# Side-chain replacements in a nanobody against adenylate kinase

The surface this nanobody covered on bacterial adenylate kinase included a helix rich in charged side chains, neighboring helices and several loops. Both the structures and the binding outcomes described here were computed, not measured.

Target sequence: MRLILLGPPGVGKGTQGRRLSQVQGWALISTGEMLREAGTRGTPLGLEARRRMDAGQLVSDEIMIGLVRERTALDDASKGFVLDGFPRTVPQAEALDALLEERGQRLDAVVSLNAPETELVRRLSDRRECPVCKRAYNRGSSAPKNGAHCDDHPEVELKSRADDAPETVRERLKVYREQTAPLIDYYGRCGRLLEVTGLGEPDAVFRTMQEALAARQQDR

Starting nanobody: QVQLVESGGGSVQAGGSLRLSCAASGSISSLYQMAWFRQAPGKGREGVAVINIFGQHEDAVKGRFTISQDNAKNTLYLQMNSLKPEDTAMYYCAANSWKDLPGPTLRPKLFSYWGQGTQVTVSS

Co-folded model of the target and the binder:
Amino acid sequence: MRLILLGPPGVGKGTQGRRLSQVQGWALISTGEMLREAGTRGTPLGLEARRRMDAGQLVSDEIMIGLVRERTALDDASKGFVLDGFPRTVPQAEALDALLEERGQRLDAVVSLNAPETELVRRLSDRRECPVCKRAYNRGSSAPKNGAHCDDHPEVELKSRADDAPETVRERLKVYREQTAPLIDYYGRCGRLLEVTGLGEPDAVFRTMQEALAARQQDR
Amino acid sequence: QVQLVESGGGSVQAGGSLRLSCAASGSISSLYQMAWFRQAPGKGREGVAVINIFGQHEDAVKGRFTISQDNAKNTLYLQMNSLKPEDTAMYYCAANSWKDLPGPTLRPKLFSYWGQGTQVTVSS
């Protein structure tokens, strides 16, 4: 299948994306990773993207969709893929649809993970990370084995991120909803949006998502 | 673990120009957006301009102020042209690491790293 993952901060989008990749064999394509790796394969587009990023210049929609085109053409994406962080706008969504149509392909679903604001605030506020390796911990789902210390760096105390303060998280959620609404409306109108609860344990969320995806495939 | 240090402030006559710089250091690989805010005496902080790692930007002082960045030097700039007395304020560099935002934003509550500020004074 060819999927997009959407969801607010704290919903567990990254965890679910990695599990889809591990269980289904679909390539997980993060725009952050794709941009960081731009130019490493030596393609003209990858080198141009690297140059623009280094100079603080706009990485245009044409460059972004071109990088997605190159990345989704690799062998590890042949069974399917999961996009995380692209598209971010309706023009980018339209460009992705055109790209897939050129290949005789289509987007199978846009999975929108959601949870109540109070739960998202709690999850992010409880998050800690190792300042050395950046591994993230949460008391409810991925607690550290040694109390307040990193599993891989036992002498190192875990720290809160400044961006995870409850007041900051509430404002992040407000802006996320405002900026994402046009994209949600776009995919909702074309019947591709699949709403999935992010509430509950990661395994239960994953099973719910798998069931919803399986039901969508049977209707075809 | 992120430090932001502004420079380039000063006094200038109306119609003049200044270029502000902000040097970023520390755990800067996680930064997603950088911005300029300003605060006049007795007023709240207001957004001036913001730019993200994709080069997308928003500008509140259209036509006169230009935000730019040099990611190789980890430096943010604000080119301020046609300065007016109402531009007199403390100017702050700010940053966040929130990559989940679809685009740039000038909401100060979304910025967790702040510089000490540089004063800009525009005389008539």

Numbering runs sequentially along each chain and follows no antibody scheme. The binder's CDR3 lay along the target helix bearing E171, R172, V175 and Q179, while CDR2 met target L35, V59 and R88. Each trial was compared with the baseline, the best design up to that point.

## Trial 1: W98L

The CDR3 replacement W98L gave a large predicted gain. Tryptophan had lain against target P9, R172, V175 and Y176, whereas leucine rested on D163 and R172. Binder S97 lost its hydrogen bonds to target R161 and D163, but binder R107 gained packing on target E171 and K174. The smaller side chain may have let the loop settle better. This design became the baseline.

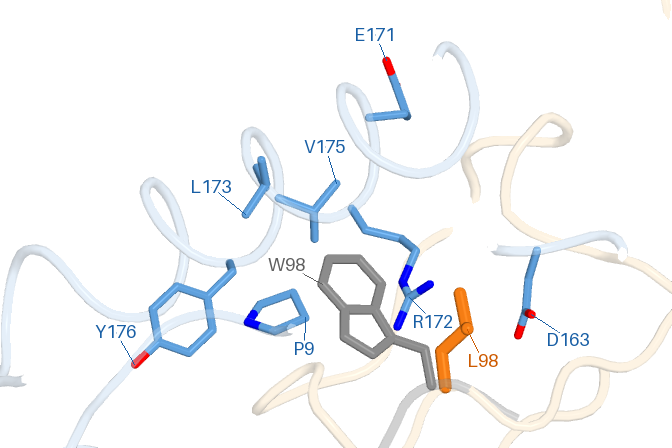
W98L near target P9, D163, R172, V175 and Y176, with the old side chain gray, the new one orange and target residues blue. Here and below, any dashes link polar atoms that lie close in one sampled model; a bond that most other predictions lack is treated as absent in the text.

## Trial 2: F54Y and Q56N

Together, F54Y and Q56N in CDR2 left the modelled interaction about unchanged. Tyrosine kept phenylalanine's packing on target T31, L35 and R88 and added a hydrogen bond to R88. Binder position 56 only grazed the target with either side chain, and binder N71 lost a backbone hydrogen bond to target D54. Neither replacement was kept.

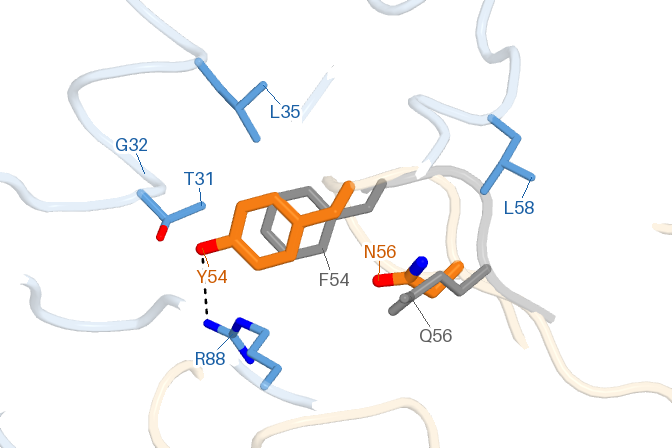
F54Y and Q56N near target T31, L35, L58 and R88.

## Trial 3: L110G

The calculation strongly disfavored L110G in CDR3. Leucine had covered target E171, R172 and V175, and the variant could not be placed reliably. Glycine removes that hydrophobic cover and loosens the backbone, either of which could explain the result.

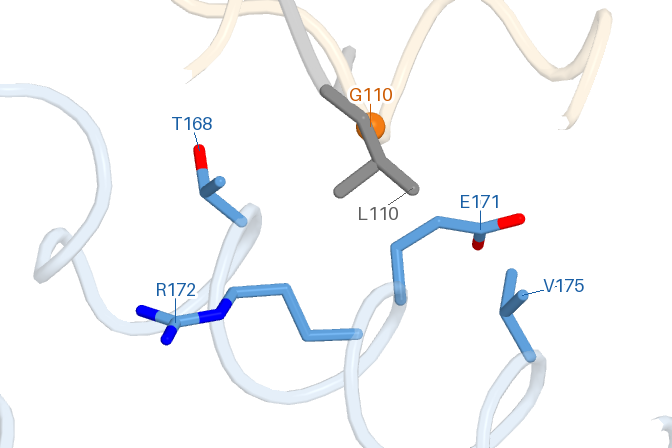
L110G beside target E171, R172 and V175.

## Trial 4: G55D and D100Y

Combining G55D in CDR2 with D100Y in CDR3 produced a large predicted loss. No trustworthy pose emerged. Binder D100 had packed on target P9 and formed a salt bridge with R172, which tyrosine cannot make. Binder G55 had scarcely met the target, but glycine permits turns that other residues resist. Either replacement could have been responsible.

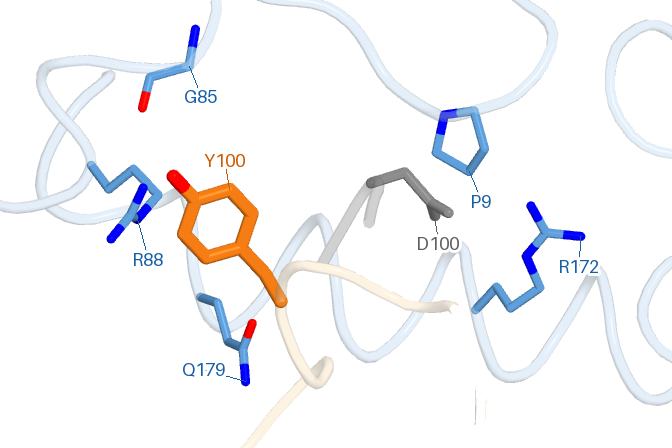
D100Y near target P9, R88 and R172, with the variant laid onto the earlier design's pose.

## Trial 5: F54Y

On its own, F54Y made no appreciable difference to predicted binding. The ring still packed on target L35 and R88, though no longer T31, and the backbone hydrogen bond to V59 survived. The added hydroxyl made no hydrogen bond here, so the two rings seemed interchangeable. The baseline kept phenylalanine.

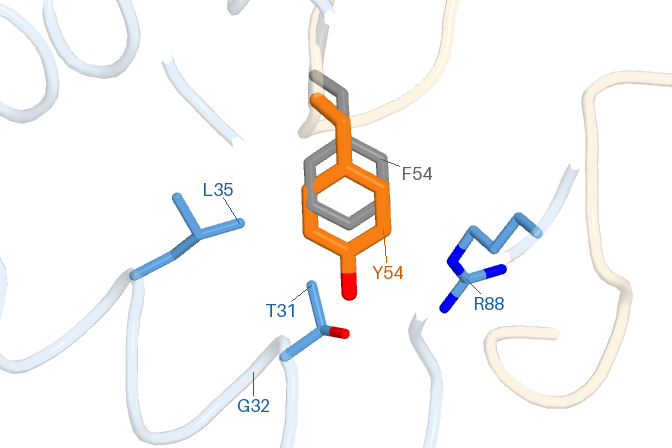
F54Y beside target T31, L35 and R88.

## Trial 6: I53Y

The calculation was indifferent to I53Y in CDR2. Both isoleucine and tyrosine merely brushed target M53, so the larger ring found no new surface to cover. It was not kept.

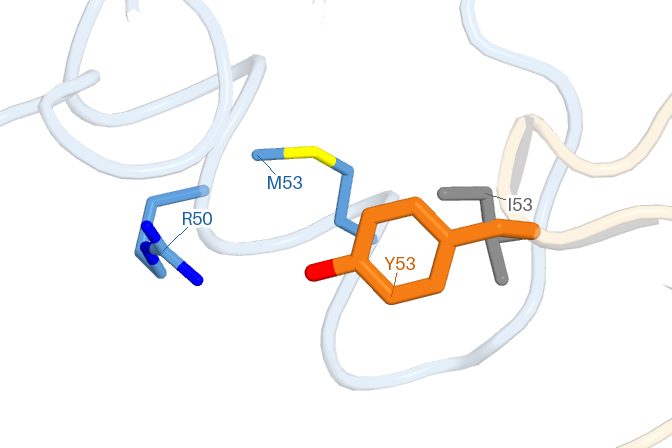
I53Y near target R50 and M53.

## Trial 7: T105Y

With T105Y in CDR3, the nanobody was predicted to bind more weakly. Tyrosine packed on target V175 and Q179, which threonine had only skimmed, but the pose shifted. Binder F54 traded target T31 and R88 for G32 and M53, and the backbone hydrogen bond to target V59 passed to binder G55. Accommodating the ring may have cost more elsewhere than it earned locally.

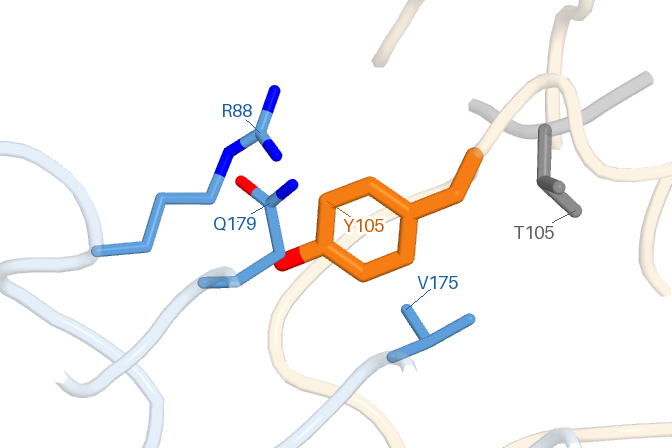
T105Y near target R88, V175 and Q179.

## Trial 8: L98F

Predicted binding held steady with L98F. Phenylalanine retained leucine's packing on target D163 and R172 and also reached T168, while binder K109 gained a salt bridge to target E167. This second nonpolar side chain was tolerated, but the extra contacts brought no clear benefit, and leucine stayed.

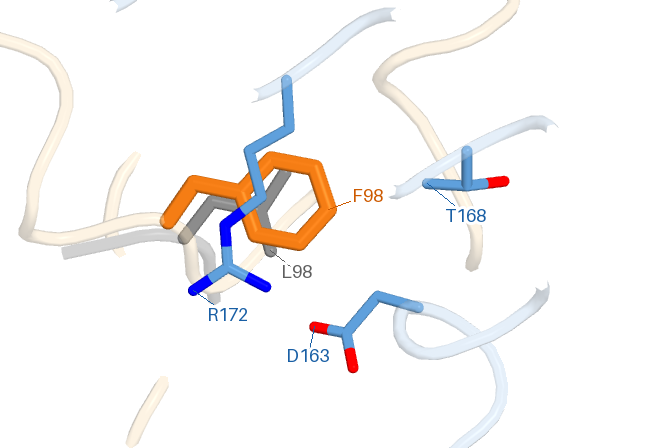
L98F beside target D163, T168 and R172.

## Trial 9: L98N

The modelled interaction got weaker with L98N. Asparagine still lay against target D163 and R172 and added a hydrogen bond to R172. An amide must shed water to enter an interface, and the new bond may not have repaid that cost.

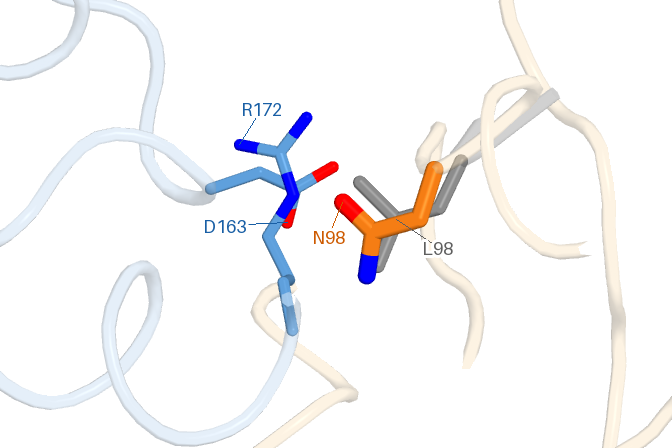
L98N beside target D163 and R172.

## Trial 10: R107K

R107K in CDR3 was neutral in the calculation. Arginine had formed salt bridges with target E171 and E178 and packed on E171, K174 and V175; lysine made only glancing contact. Easing repulsion from target K174 might have offset the loss, but the contacts did not settle this. Arginine was retained.

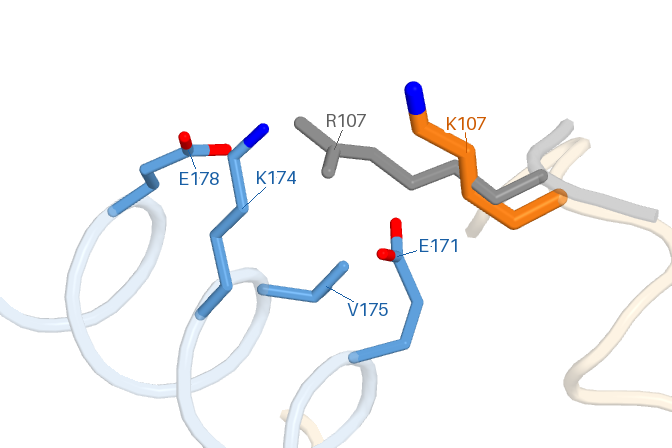
R107K near target E171, K174, V175 and E178.

## Trial 11: L98Y and L110Q

The pair L98Y and L110Q was predicted to bind far more weakly. The model gave no dependable pose. Both leucines had packed on target R172, and both replacements brought polar groups to that patch, although their separate effects could not be distinguished.

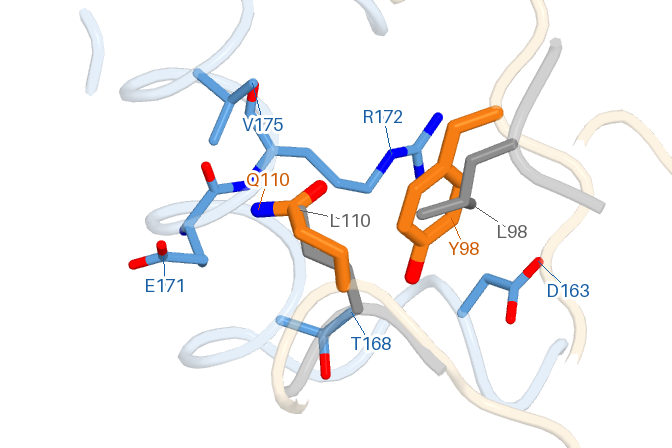
L98Y and L110Q near target D163, E171, R172 and V175.

## Trial 12: L110M

A predicted loss followed L110M. Methionine touched the same target residues as leucine, E171, R172 and V175, while binder R107 lost its packing on target K174. With the loss from glycine, this suggested that the site preferred leucine's compact, branched shape and that hydrophobicity alone was insufficient.

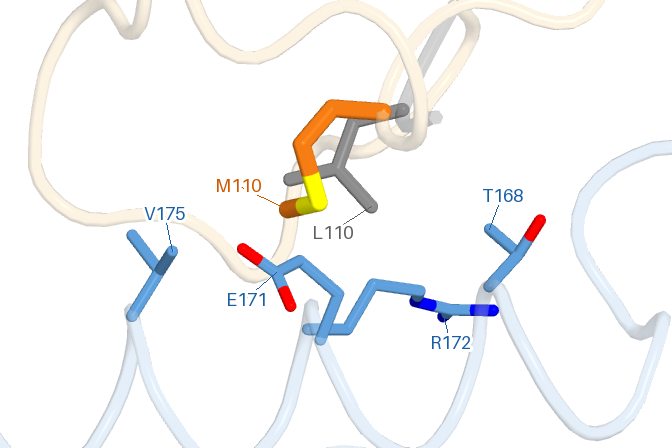
L110M beside target E171, R172 and V175.

## Trial 13: T105D

T105D left predicted binding essentially level. Aspartate packed on target V175 without the pose shift seen with tyrosine. Elsewhere, binder S97 and K109 gained backbone hydrogen bonds and N71 lost one. The position appeared to accept either small polar residue, and threonine remained.

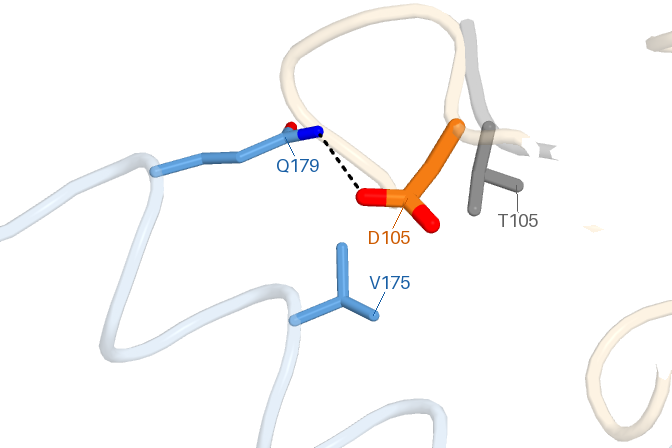
T105D near target V175 and Q179.

## Trial 14: P102D and G103Y

The calculation disfavored P102D with G103Y in CDR3. Proline had packed on target Y176 and Q179, and the backbone at binder positions 102 to 104 had hydrogen-bonded to target R88 and Q179. Those bonds disappeared. Both new side chains packed on R88, and aspartate formed a salt bridge with target K13 but sat near the like-charged D84. The pair probably disturbed a turn shaped by proline and glycine.

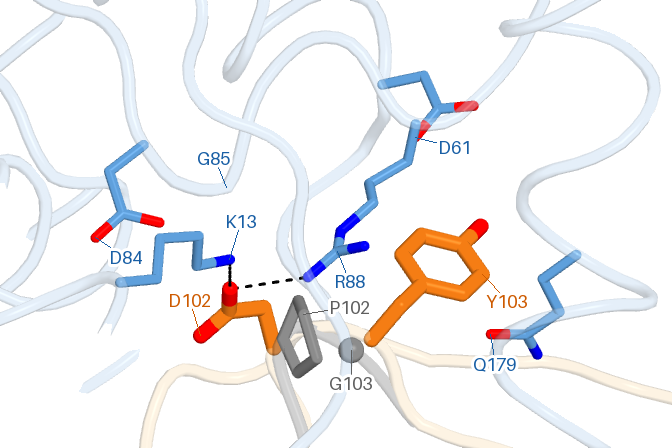
P102D and G103Y near target K13, D84, R88 and Q179, with the old binder laid onto the new pose.

## Trial 15: L98Q

L98Q weakened the modelled interaction. Glutamine packed on and hydrogen-bonded to target D163 and R172, but binder F54 and N71 lost their backbone bonds to target V59 and D54. As with asparagine, polar bonding seemed a poor exchange for leucine's nonpolar surface.

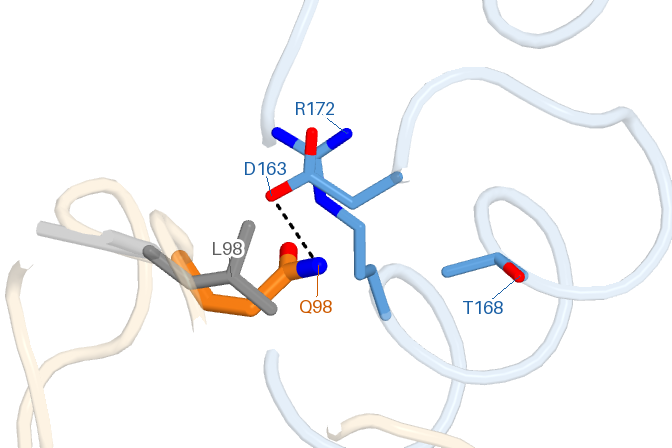
L98Q beside target D163, T168 and R172.

## Trial 16: F54Y and K109L

With F54Y in CDR2 and K109L in CDR3, the nanobody was predicted to bind more tightly. Tyrosine reproduced phenylalanine's contacts. Lysine had hardly reached target T168 and E171, whereas leucine packed on both and on E167. Because F54Y alone had been neutral on this baseline, K109L was the likelier cause, perhaps by covering the carbon portions of those side chains. Both replacements entered the baseline.

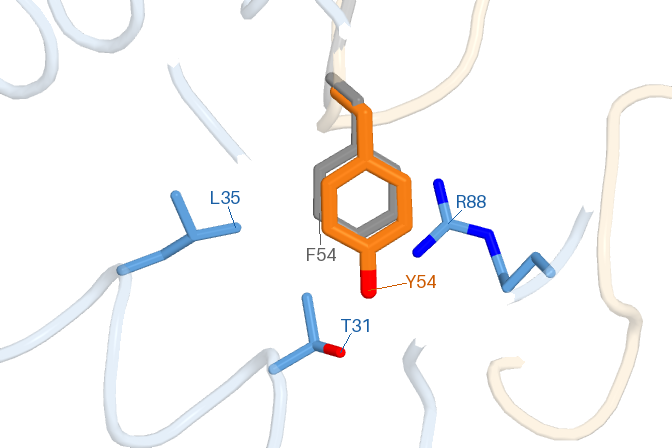
F54Y beside target T31, L35 and R88.

## Trial 17: Y54S and L109F

Y54S together with L109F made the modelled interaction much weaker. Serine gave up the ring's packing on target T31, L35 and R88 and the backbone hydrogen bond to V59. Phenylalanine met the same target residues as leucine, E167, T168 and E171. The contacts pointed toward position 54, but neither replacement was tested alone.

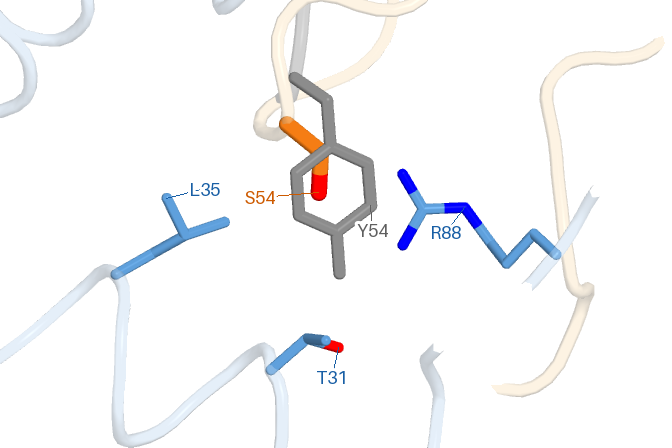
Y54S beside target T31, L35 and R88.

## The final design

The best design came from trial 16 and carried F54Y, W98L and K109L. It was predicted to bind far more tightly than the starting nanobody, with a confidently modelled interface.

Final nanobody: QVQLVESGGGSVQAGGSLRLSCAASGSISSLYQMAWFRQAPGKGREGVAVINIYGQHEDAVKGRFTISQDNAKNTLYLQMNSLKPEDTAMYYCAANSLKDLPGPTLRPLLFSYWGQGTQVTVSS

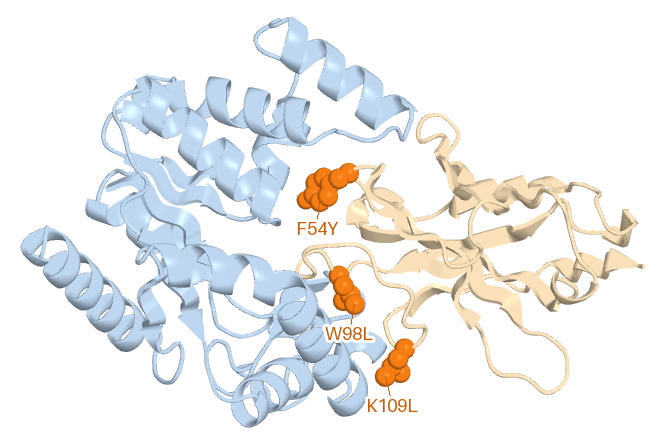
The whole final complex, with the target pale blue, the binder pale orange and side chains that differ from the start as orange spheres.

## What this target wants from a binder

The predictions favored nonpolar CDR3 side chains against the target's charged surface from D163 to V175. At binder position 110, leucine was preferred to methionine and, by a wide margin, glycine. Position 98 favored leucine or phenylalanine over bulky tryptophan or the amides, even when the amides made hydrogen bonds. Leucine also appeared to suit position 109. In CDR2, position 54 accepted phenylalanine or tyrosine against target T31, L35 and R88.

Less certainly, since the evidence came from paired replacements, the calculation favored keeping the ring at binder position 54, G55, the D100 salt bridge to target R172, and the P102–G103 turn against target R88 and Q179. Binder positions 53, 56 and 107 tolerated the replacements tried, while position 105 accepted small polar residues but disfavored tyrosine.